# A nanobody against a helical face of a cellobiose-specific IIA protein

A phenylalanine on a helix near the N-terminus is the landmark of this site. Isoleucines and a glycine follow it along the helical face, with polar and acidic residues on either side. The target is the cellobiose-specific IIA component of the phosphotransferase system (PTS) from Carnobacteriaceae, and the binder is a nanobody of 116 residues. All structures and binding effects described here are computed predictions, and none is an experimental measurement.

Target sequence: MEDLETIIFDIIIHSGNARALAYDALEKARSGEYKEIDRLMNECKEEMTLAHNTQTKLVQDEVRGEDVKISLLLIHAQDQLMTSMTEQTLIQQMIEMQKEINTLRE

Starting nanobody: QVQLVESGGGLVQPGGRLRLSCAASGFTLKDADTQWYRQSPGTERELVAAILGGLDLTDYGDSVKGRFTISRDNAKTTVYLEMNSLKPEDTATYYCSARSDNKLYWGRGTQVTVSS

Numbering runs sequentially along each chain and follows no antibody scheme.

In the starting model, the binder's CDR2 covers the target's Phe9, Ile12, Ile13 and Leu73, while CDR3 extends from the target's Gly16 to Asp24. Framework residues also take part, with Tyr37 hydrogen-bonded to the target's Asn17 and Lys65 to its Thr6. Each variant is compared with the current lead, which at first is this starting design.

## A50L

With A50L, predicted binding is reduced. The binder's Ala50, in CDR2, rests against the target's Phe9 and Ile13. Leucine suits such neighbours chemically, yet the variant cannot be placed on the target with confidence. The likely inference is that the space accommodates a methyl group and little more.

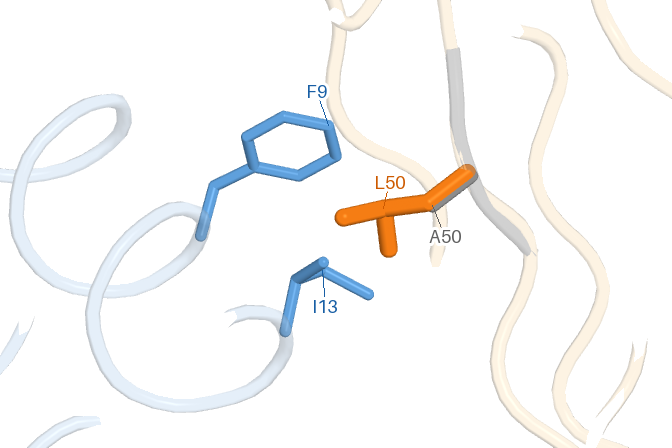
A50L laid onto the earlier design's pose near the target's Phe9 and Ile13, with the old side chain gray, the new one orange and target residues blue. Each close-up shows one of several predicted models, with close polar atoms joined by dashes; the description keeps to bonds found in a majority of the models.

## R99S

R99S makes the modelled interaction weaker. The binder's Arg99, in CDR3, lies across the target's Gly16 and Ala20 and hydrogen-bonds to its Asn17. The serine variant has no reliable bound arrangement. A small polar side chain may leave this stretch of helix poorly covered.

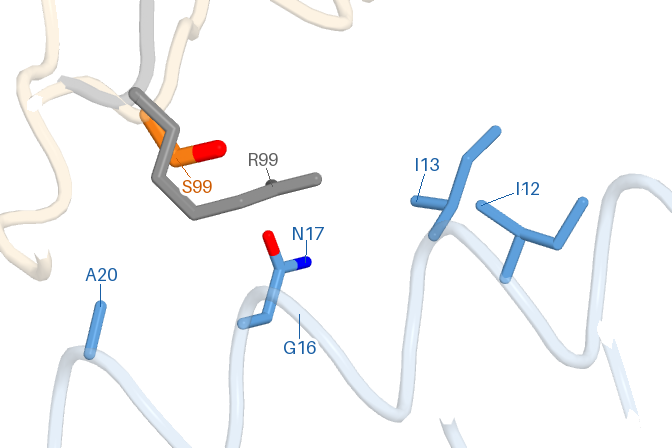
R99S with the target's Ile12, Ile13, Gly16, Asn17 and Ala20.

## L52Y

The L52Y variant is predicted to bind more weakly. In the current lead, Leu52 of CDR2 meets the target's Ile12, one aliphatic side chain against another. Tyrosine leaves the placement of the nanobody uncertain, and either its rigid ring or its hydroxyl could be responsible.

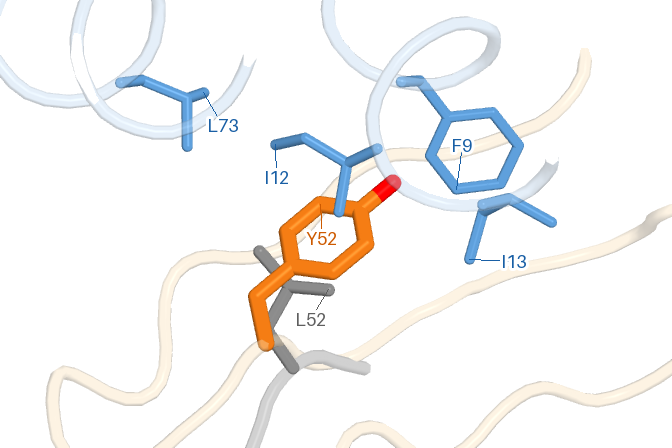
L52Y with the target's Phe9, Ile12, Ile13, Leu73 and His76.

## R99H

R99H brings a predicted loss. Histidine can form hydrogen bonds, but it lacks the long, flexible chain that the binder's arginine lays over the target's Gly16 and Ala20. No convincing complex emerges, so a poor fit of the polar ring remains a conjecture.

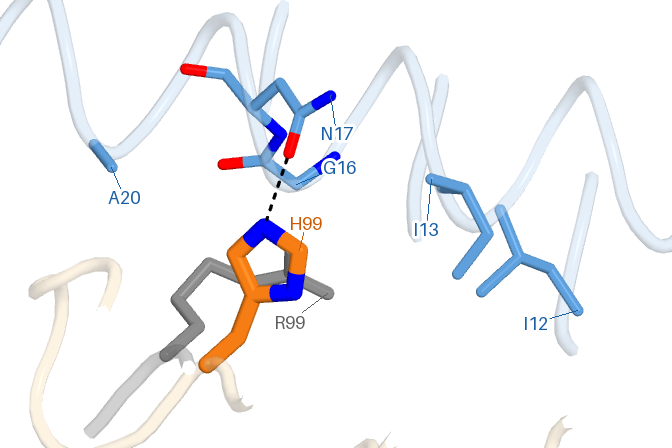
R99H with the target's Ile12, Ile13, Gly16, Asn17 and Ala20.

## L52F

The L52F variant is expected to be a weaker binder. Phenylalanine would keep the contact with the target's Ile12 nonpolar, but the binding mode again becomes doubtful. Since removing tyrosine's hydroxyl does not help, the size or flatness of the ring is the more plausible difficulty.

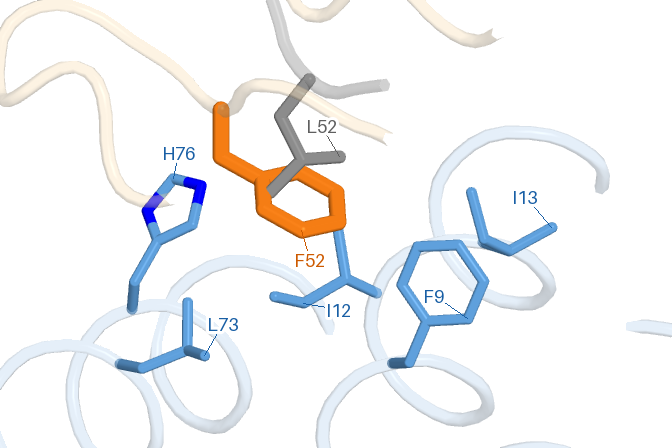
L52F with the target's Phe9, Ile12, Ile13, Leu73 and His76.

## Q35K

The modelled interaction gets weaker with Q35K. The binder's Gln35, in CDR1, lies against the target's Ile13, and the lysine variant does not settle into a clear position. A charge beside a hydrocarbon side chain is probably costly, because it sheds water without gaining a partner.

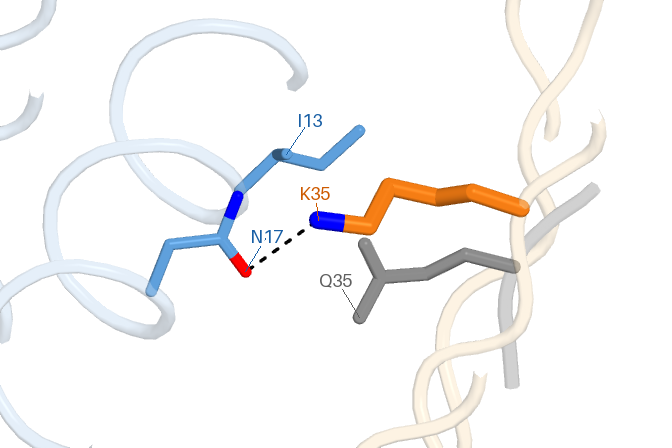
Q35K with the target's Ile13 and Asn17.

## L52F+D59W+K103G

Predicted binding is reduced for L52F+D59W+K103G. Besides placing a ring at position 52, the variant puts tryptophan where the binder's Asp59 touches the target's Phe9, and removes the salt bridge from CDR3's Lys103 to the target's Asp24. The resulting complex is too uncertain to read. L52F is unfavorable alone, so the other edits cannot be judged, and the starting design remains the current lead.

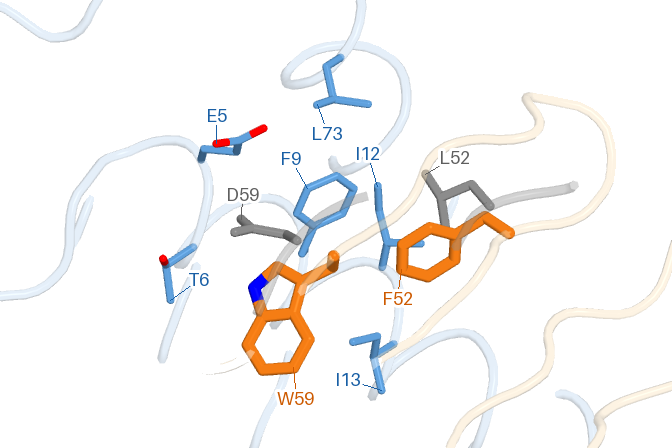
L52F and D59W with the target's Glu5, Thr6, Phe9, Ile12, Ile13 and Leu73.

## D59N

D59N yields a predicted gain. The binder's Asp59, in CDR2, touches the target's Phe9 but holds its negative charge close to the target's Glu5. Asparagine has nearly the same shape and keeps the Phe9 contact, while its neutral amide hydrogen-bonds to the backbone of Glu5. Relief of repulsion, perhaps aided by that bond, would explain the gain. This variant becomes the current lead.

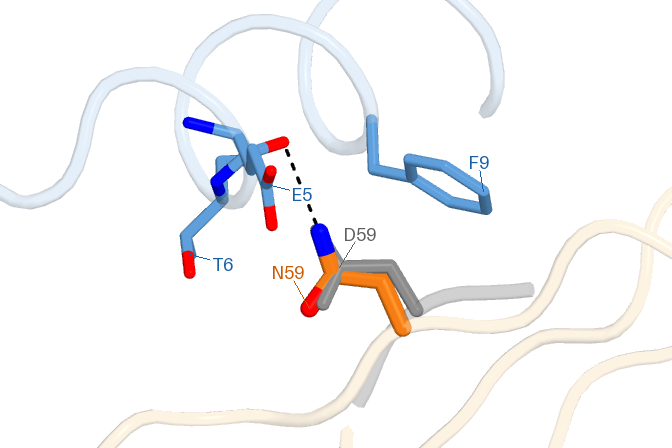
D59N with the target's Glu5, Thr6 and Phe9.

## G54E+R99V+D101N

The G54E+R99V+D101N variant is predicted to bind more tightly. The binder's Arg99 has been covering the target's Gly16 and Ala20 and hydrogen-bonding to Asn17 and the Ile13 backbone, whereas Val99 simply leans on Asn17. Positions 54 in CDR2 and 101 in CDR3 make no lasting target contact before or after.

The contacts do not explain the gain, and no single edit can take the credit, although arginine at 99 is evidently dispensable in this setting. All three edits pass into the current lead.

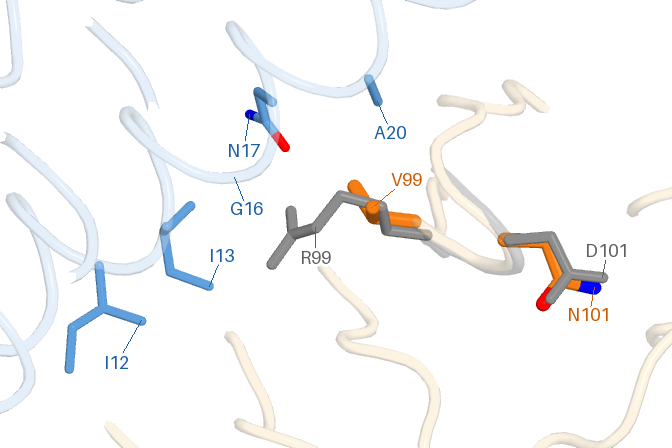
R99V and D101N with the target's Ile12, Ile13, Gly16, Asn17 and Ala20.

## N59S

N59S leaves predicted binding essentially unchanged. In the current lead, the binder's Asn59 hydrogen-bonds to the target's Thr6 and touches Phe9, and serine retains only the Phe9 contact. This suggests that losing the negative charge matters more here than making a particular hydrogen bond. Asn59 stays.

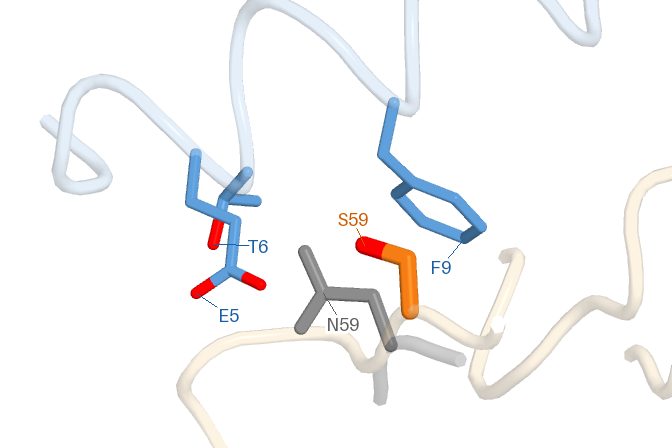
N59S with the target's Glu5, Thr6 and Phe9.

## L52F revisited

Made in the current lead, L52F causes a large predicted loss. The binder's Leu52 now nestles among the target's Phe9, Ile12 and Ile13, and with phenylalanine the model finds no dependable complex. The same direction in both backgrounds supports the idea that this spot fits a branched aliphatic side chain better than a ring.

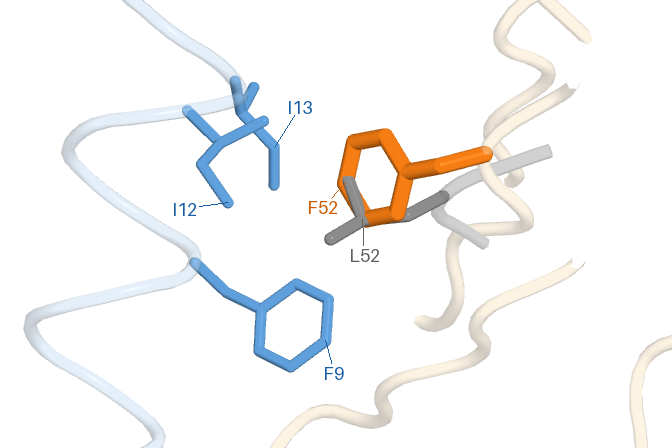
L52F with the target's Phe9, Ile12 and Ile13.

## D33E+L57M+L104Q

With D33E+L57M+L104Q, the modelled interaction gets much weaker. In CDR1, Glu33 grazes the target's Ile12 and Ile13, where Asp33 only grazes Ile13. In CDR2, Met57 preserves leucine's contacts with the target's Phe9 and Leu73. The clearest change is in CDR3, where Leu104 sits against the target's Asn17 and Leu21 but Gln104 merely brushes Asn17 and Ala20.

The binder also loses its Lys65 salt bridge to the target's Asp3 and its Val99 contact with Asn17. Poorer nonpolar packing at 104 is a plausible contributor, though the edits are not separated.

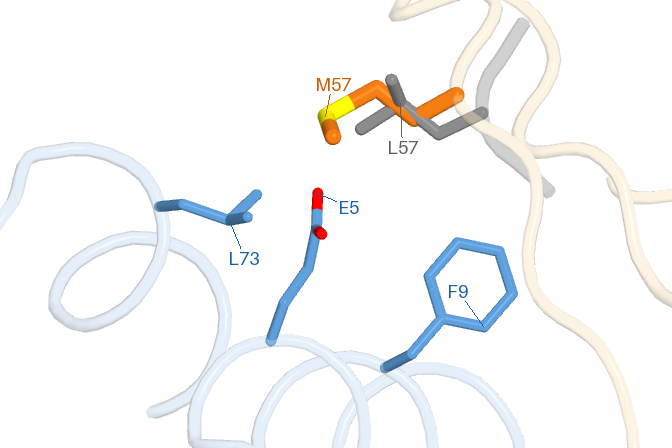
L57M with the target's Glu5, Phe9 and Leu73.

## T58H

Predicted binding is about the same after T58H. The binder's Thr58, in CDR2, makes only glancing contact with the target's Phe9, as does histidine. The position seems peripheral to recognition, and the current lead keeps threonine.

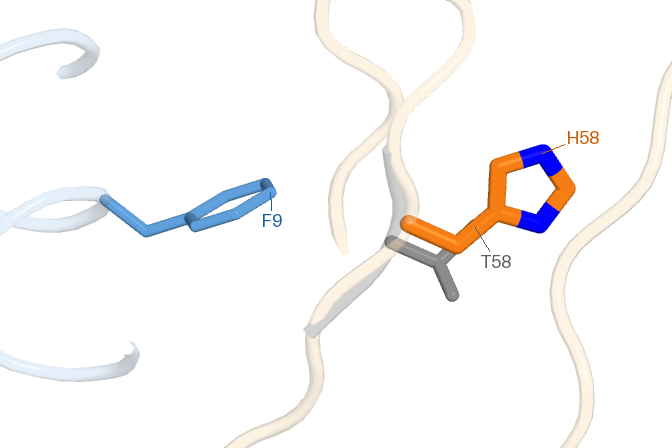
T58H with the target's Phe9.

## L52F+L55I+V99A

The L52F+L55I+V99A variant is expected to be a much weaker binder. Along with the ring at 52, it reshapes CDR2's Leu55, which skims the target's Leu73 and His76, and shortens the binder's Val99 beside the target's Asn17. No trustworthy arrangement results. L52F alone gives a large predicted loss, so little can be learned about its companions.

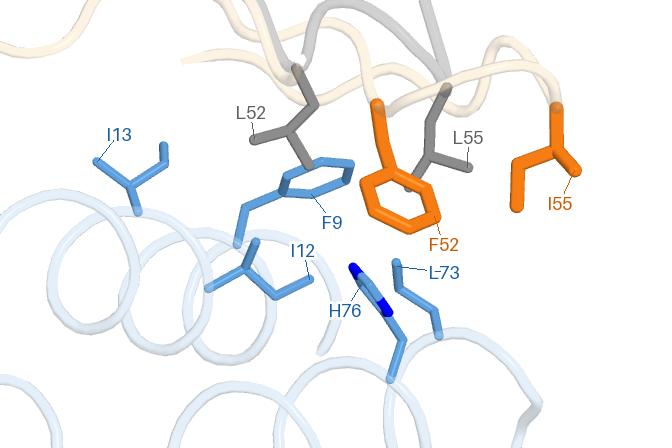
L52F and L55I with the target's Phe9, Ile12, Ile13, Leu73 and His76.

## L104E

L104E sharply reduces predicted binding. The binder's Leu104 covers the target's Asn17 and Leu21, and with glutamate the model cannot say where the nanobody sits. Trading hydrocarbon for a carboxylate probably sacrifices packing and adds a cost for shedding water. This agrees with the looser contact of glutamine at the same position.

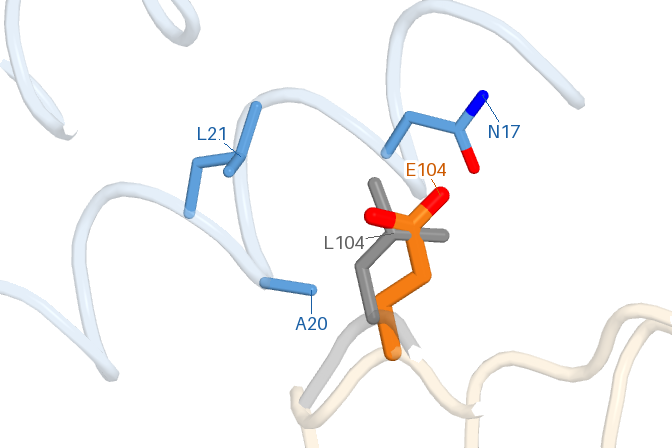
L104E with the target's Asn17, Ala20 and Leu21.

## D33T+N102F+L104I

D33T+N102F+L104I has little net effect on predicted binding. The binder's Thr33 touches the target's Ile13 as lightly as aspartate does. In CDR3, Phe102 keeps asparagine's contact with the target's Tyr23 and adds a backbone-to-backbone hydrogen bond with Asp24, while Ile104 preserves the packing against Asn17 and Leu21.

Elsewhere, the binder's Gln35 leaves the target's Ile13, and Asn59 loses its bond to Thr6. The binder's Lys103 gives up a salt bridge with the target's Glu27 and approaches the like-charged Lys28. Gains and losses may cancel, and none of these edits is carried forward.

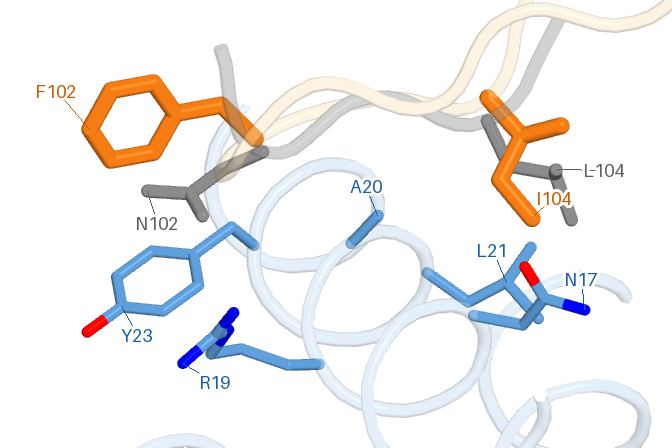
N102F and L104I with the target's Asn17, Arg19, Ala20, Leu21 and Tyr23.

## V99P

V99P produces a large predicted gain. The binder's Val99 touches the target's Asn17, whereas proline rests on Gly16, where the absence of a side chain lets a compact ring approach the helix closely. Proline also restricts its own backbone and may hold CDR3 in a suitable shape.

The effects spread across the interface. The binder's Asp33 settles against the target's Ile13, and the backbone of Asn102 hydrogen-bonds to that of the target's Asp24. These changes, or the stiffer loop, appear to outweigh some costs: the binder's Tyr37 loses its bond to Asn17, and Lys103 exchanges its salt bridge with Glu27 for proximity to Lys28. The variant becomes the current lead.

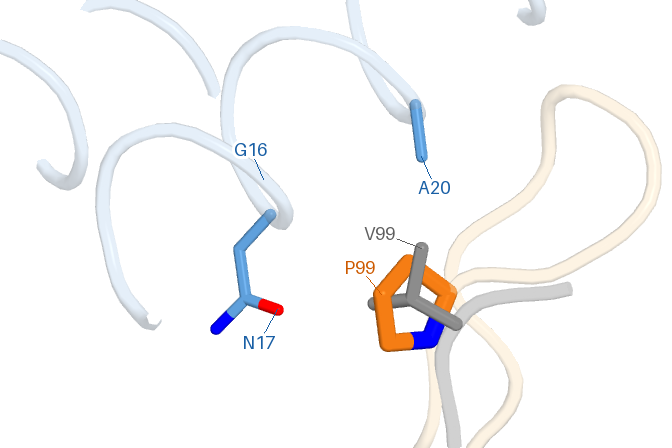
V99P with the target's Gly16, Asn17 and Ala20.

## D33G+L57S+P99L

The D33G+L57S+P99L variant is predicted to bind far more weakly. It removes the binder's Asp33 side chain from the target's Ile13, withdraws Leu57 from Phe9 and Leu73, and replaces the proline over Gly16 with a larger, more flexible residue. The complex can no longer be modelled with assurance. Any of these edits could contribute, and all are discarded.

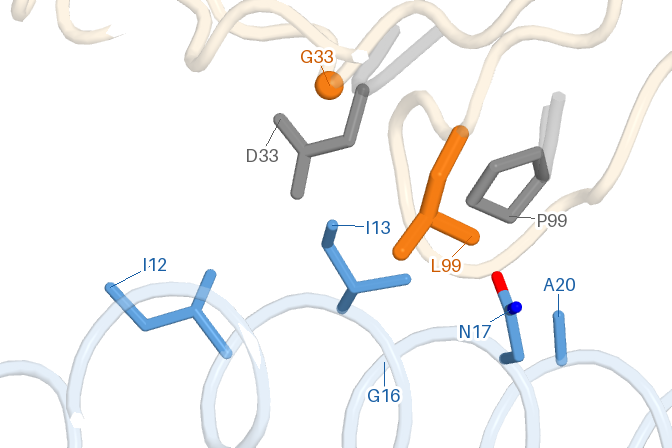
P99L and D33G with the target's Ile12, Ile13, Gly16, Asn17 and Ala20.

## What the target asks of a binder

The best design overall is G54E+D59N+R99P+D101N. Its interface is modelled with confidence, and it is expected to be a much stronger binder than the starting nanobody.

Final nanobody: QVQLVESGGGLVQPGGRLRLSCAASGFTLKDADTQWYRQSPGTERELVAAILGELDLTNYGDSVKGRFTISRDNAKTTVYLEMNSLKPEDTATYYCSAPSNNKLYWGRGTQVTVSS

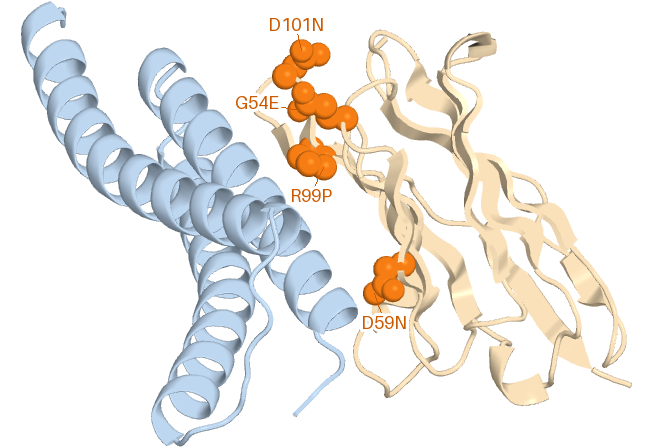
The whole final complex, with the target pale blue, the binder pale orange and the side chains that differ from the start shown as orange spheres.

The predictions favor closely fitted aliphatic side chains over the target's Phe9, Ile12, Ile13 and Leu73, as supplied by the binder's Ala50, Leu52 and Leu57. The binder's Asp33 and Gln35 border Ile13, and Gln35 also hydrogen-bonds to the target's Asn17. Near the target's Glu5 and Thr6, binder position 59 does best with a small, neutral polar residue such as asparagine or serine, while Lys65 pairs with the target's Asp3.

In CDR3, the predictions favor proline at 99 over the target's Gly16, and leucine, or possibly isoleucine, at 104 against Asn17 and Leu21. The binder's Asn102 and Lys103 extend the interface to the target's Tyr23 and Asp24.

The choices to avoid, according to the models, are leucine at 50, aromatic rings at 52, lysine at 35, serine or histidine at 99, and acidic side chains at 59 or 104. On this helical face, predicted binding appears to depend more on matching shape and avoiding misplaced charge than on adding bulk or hydrogen bonds.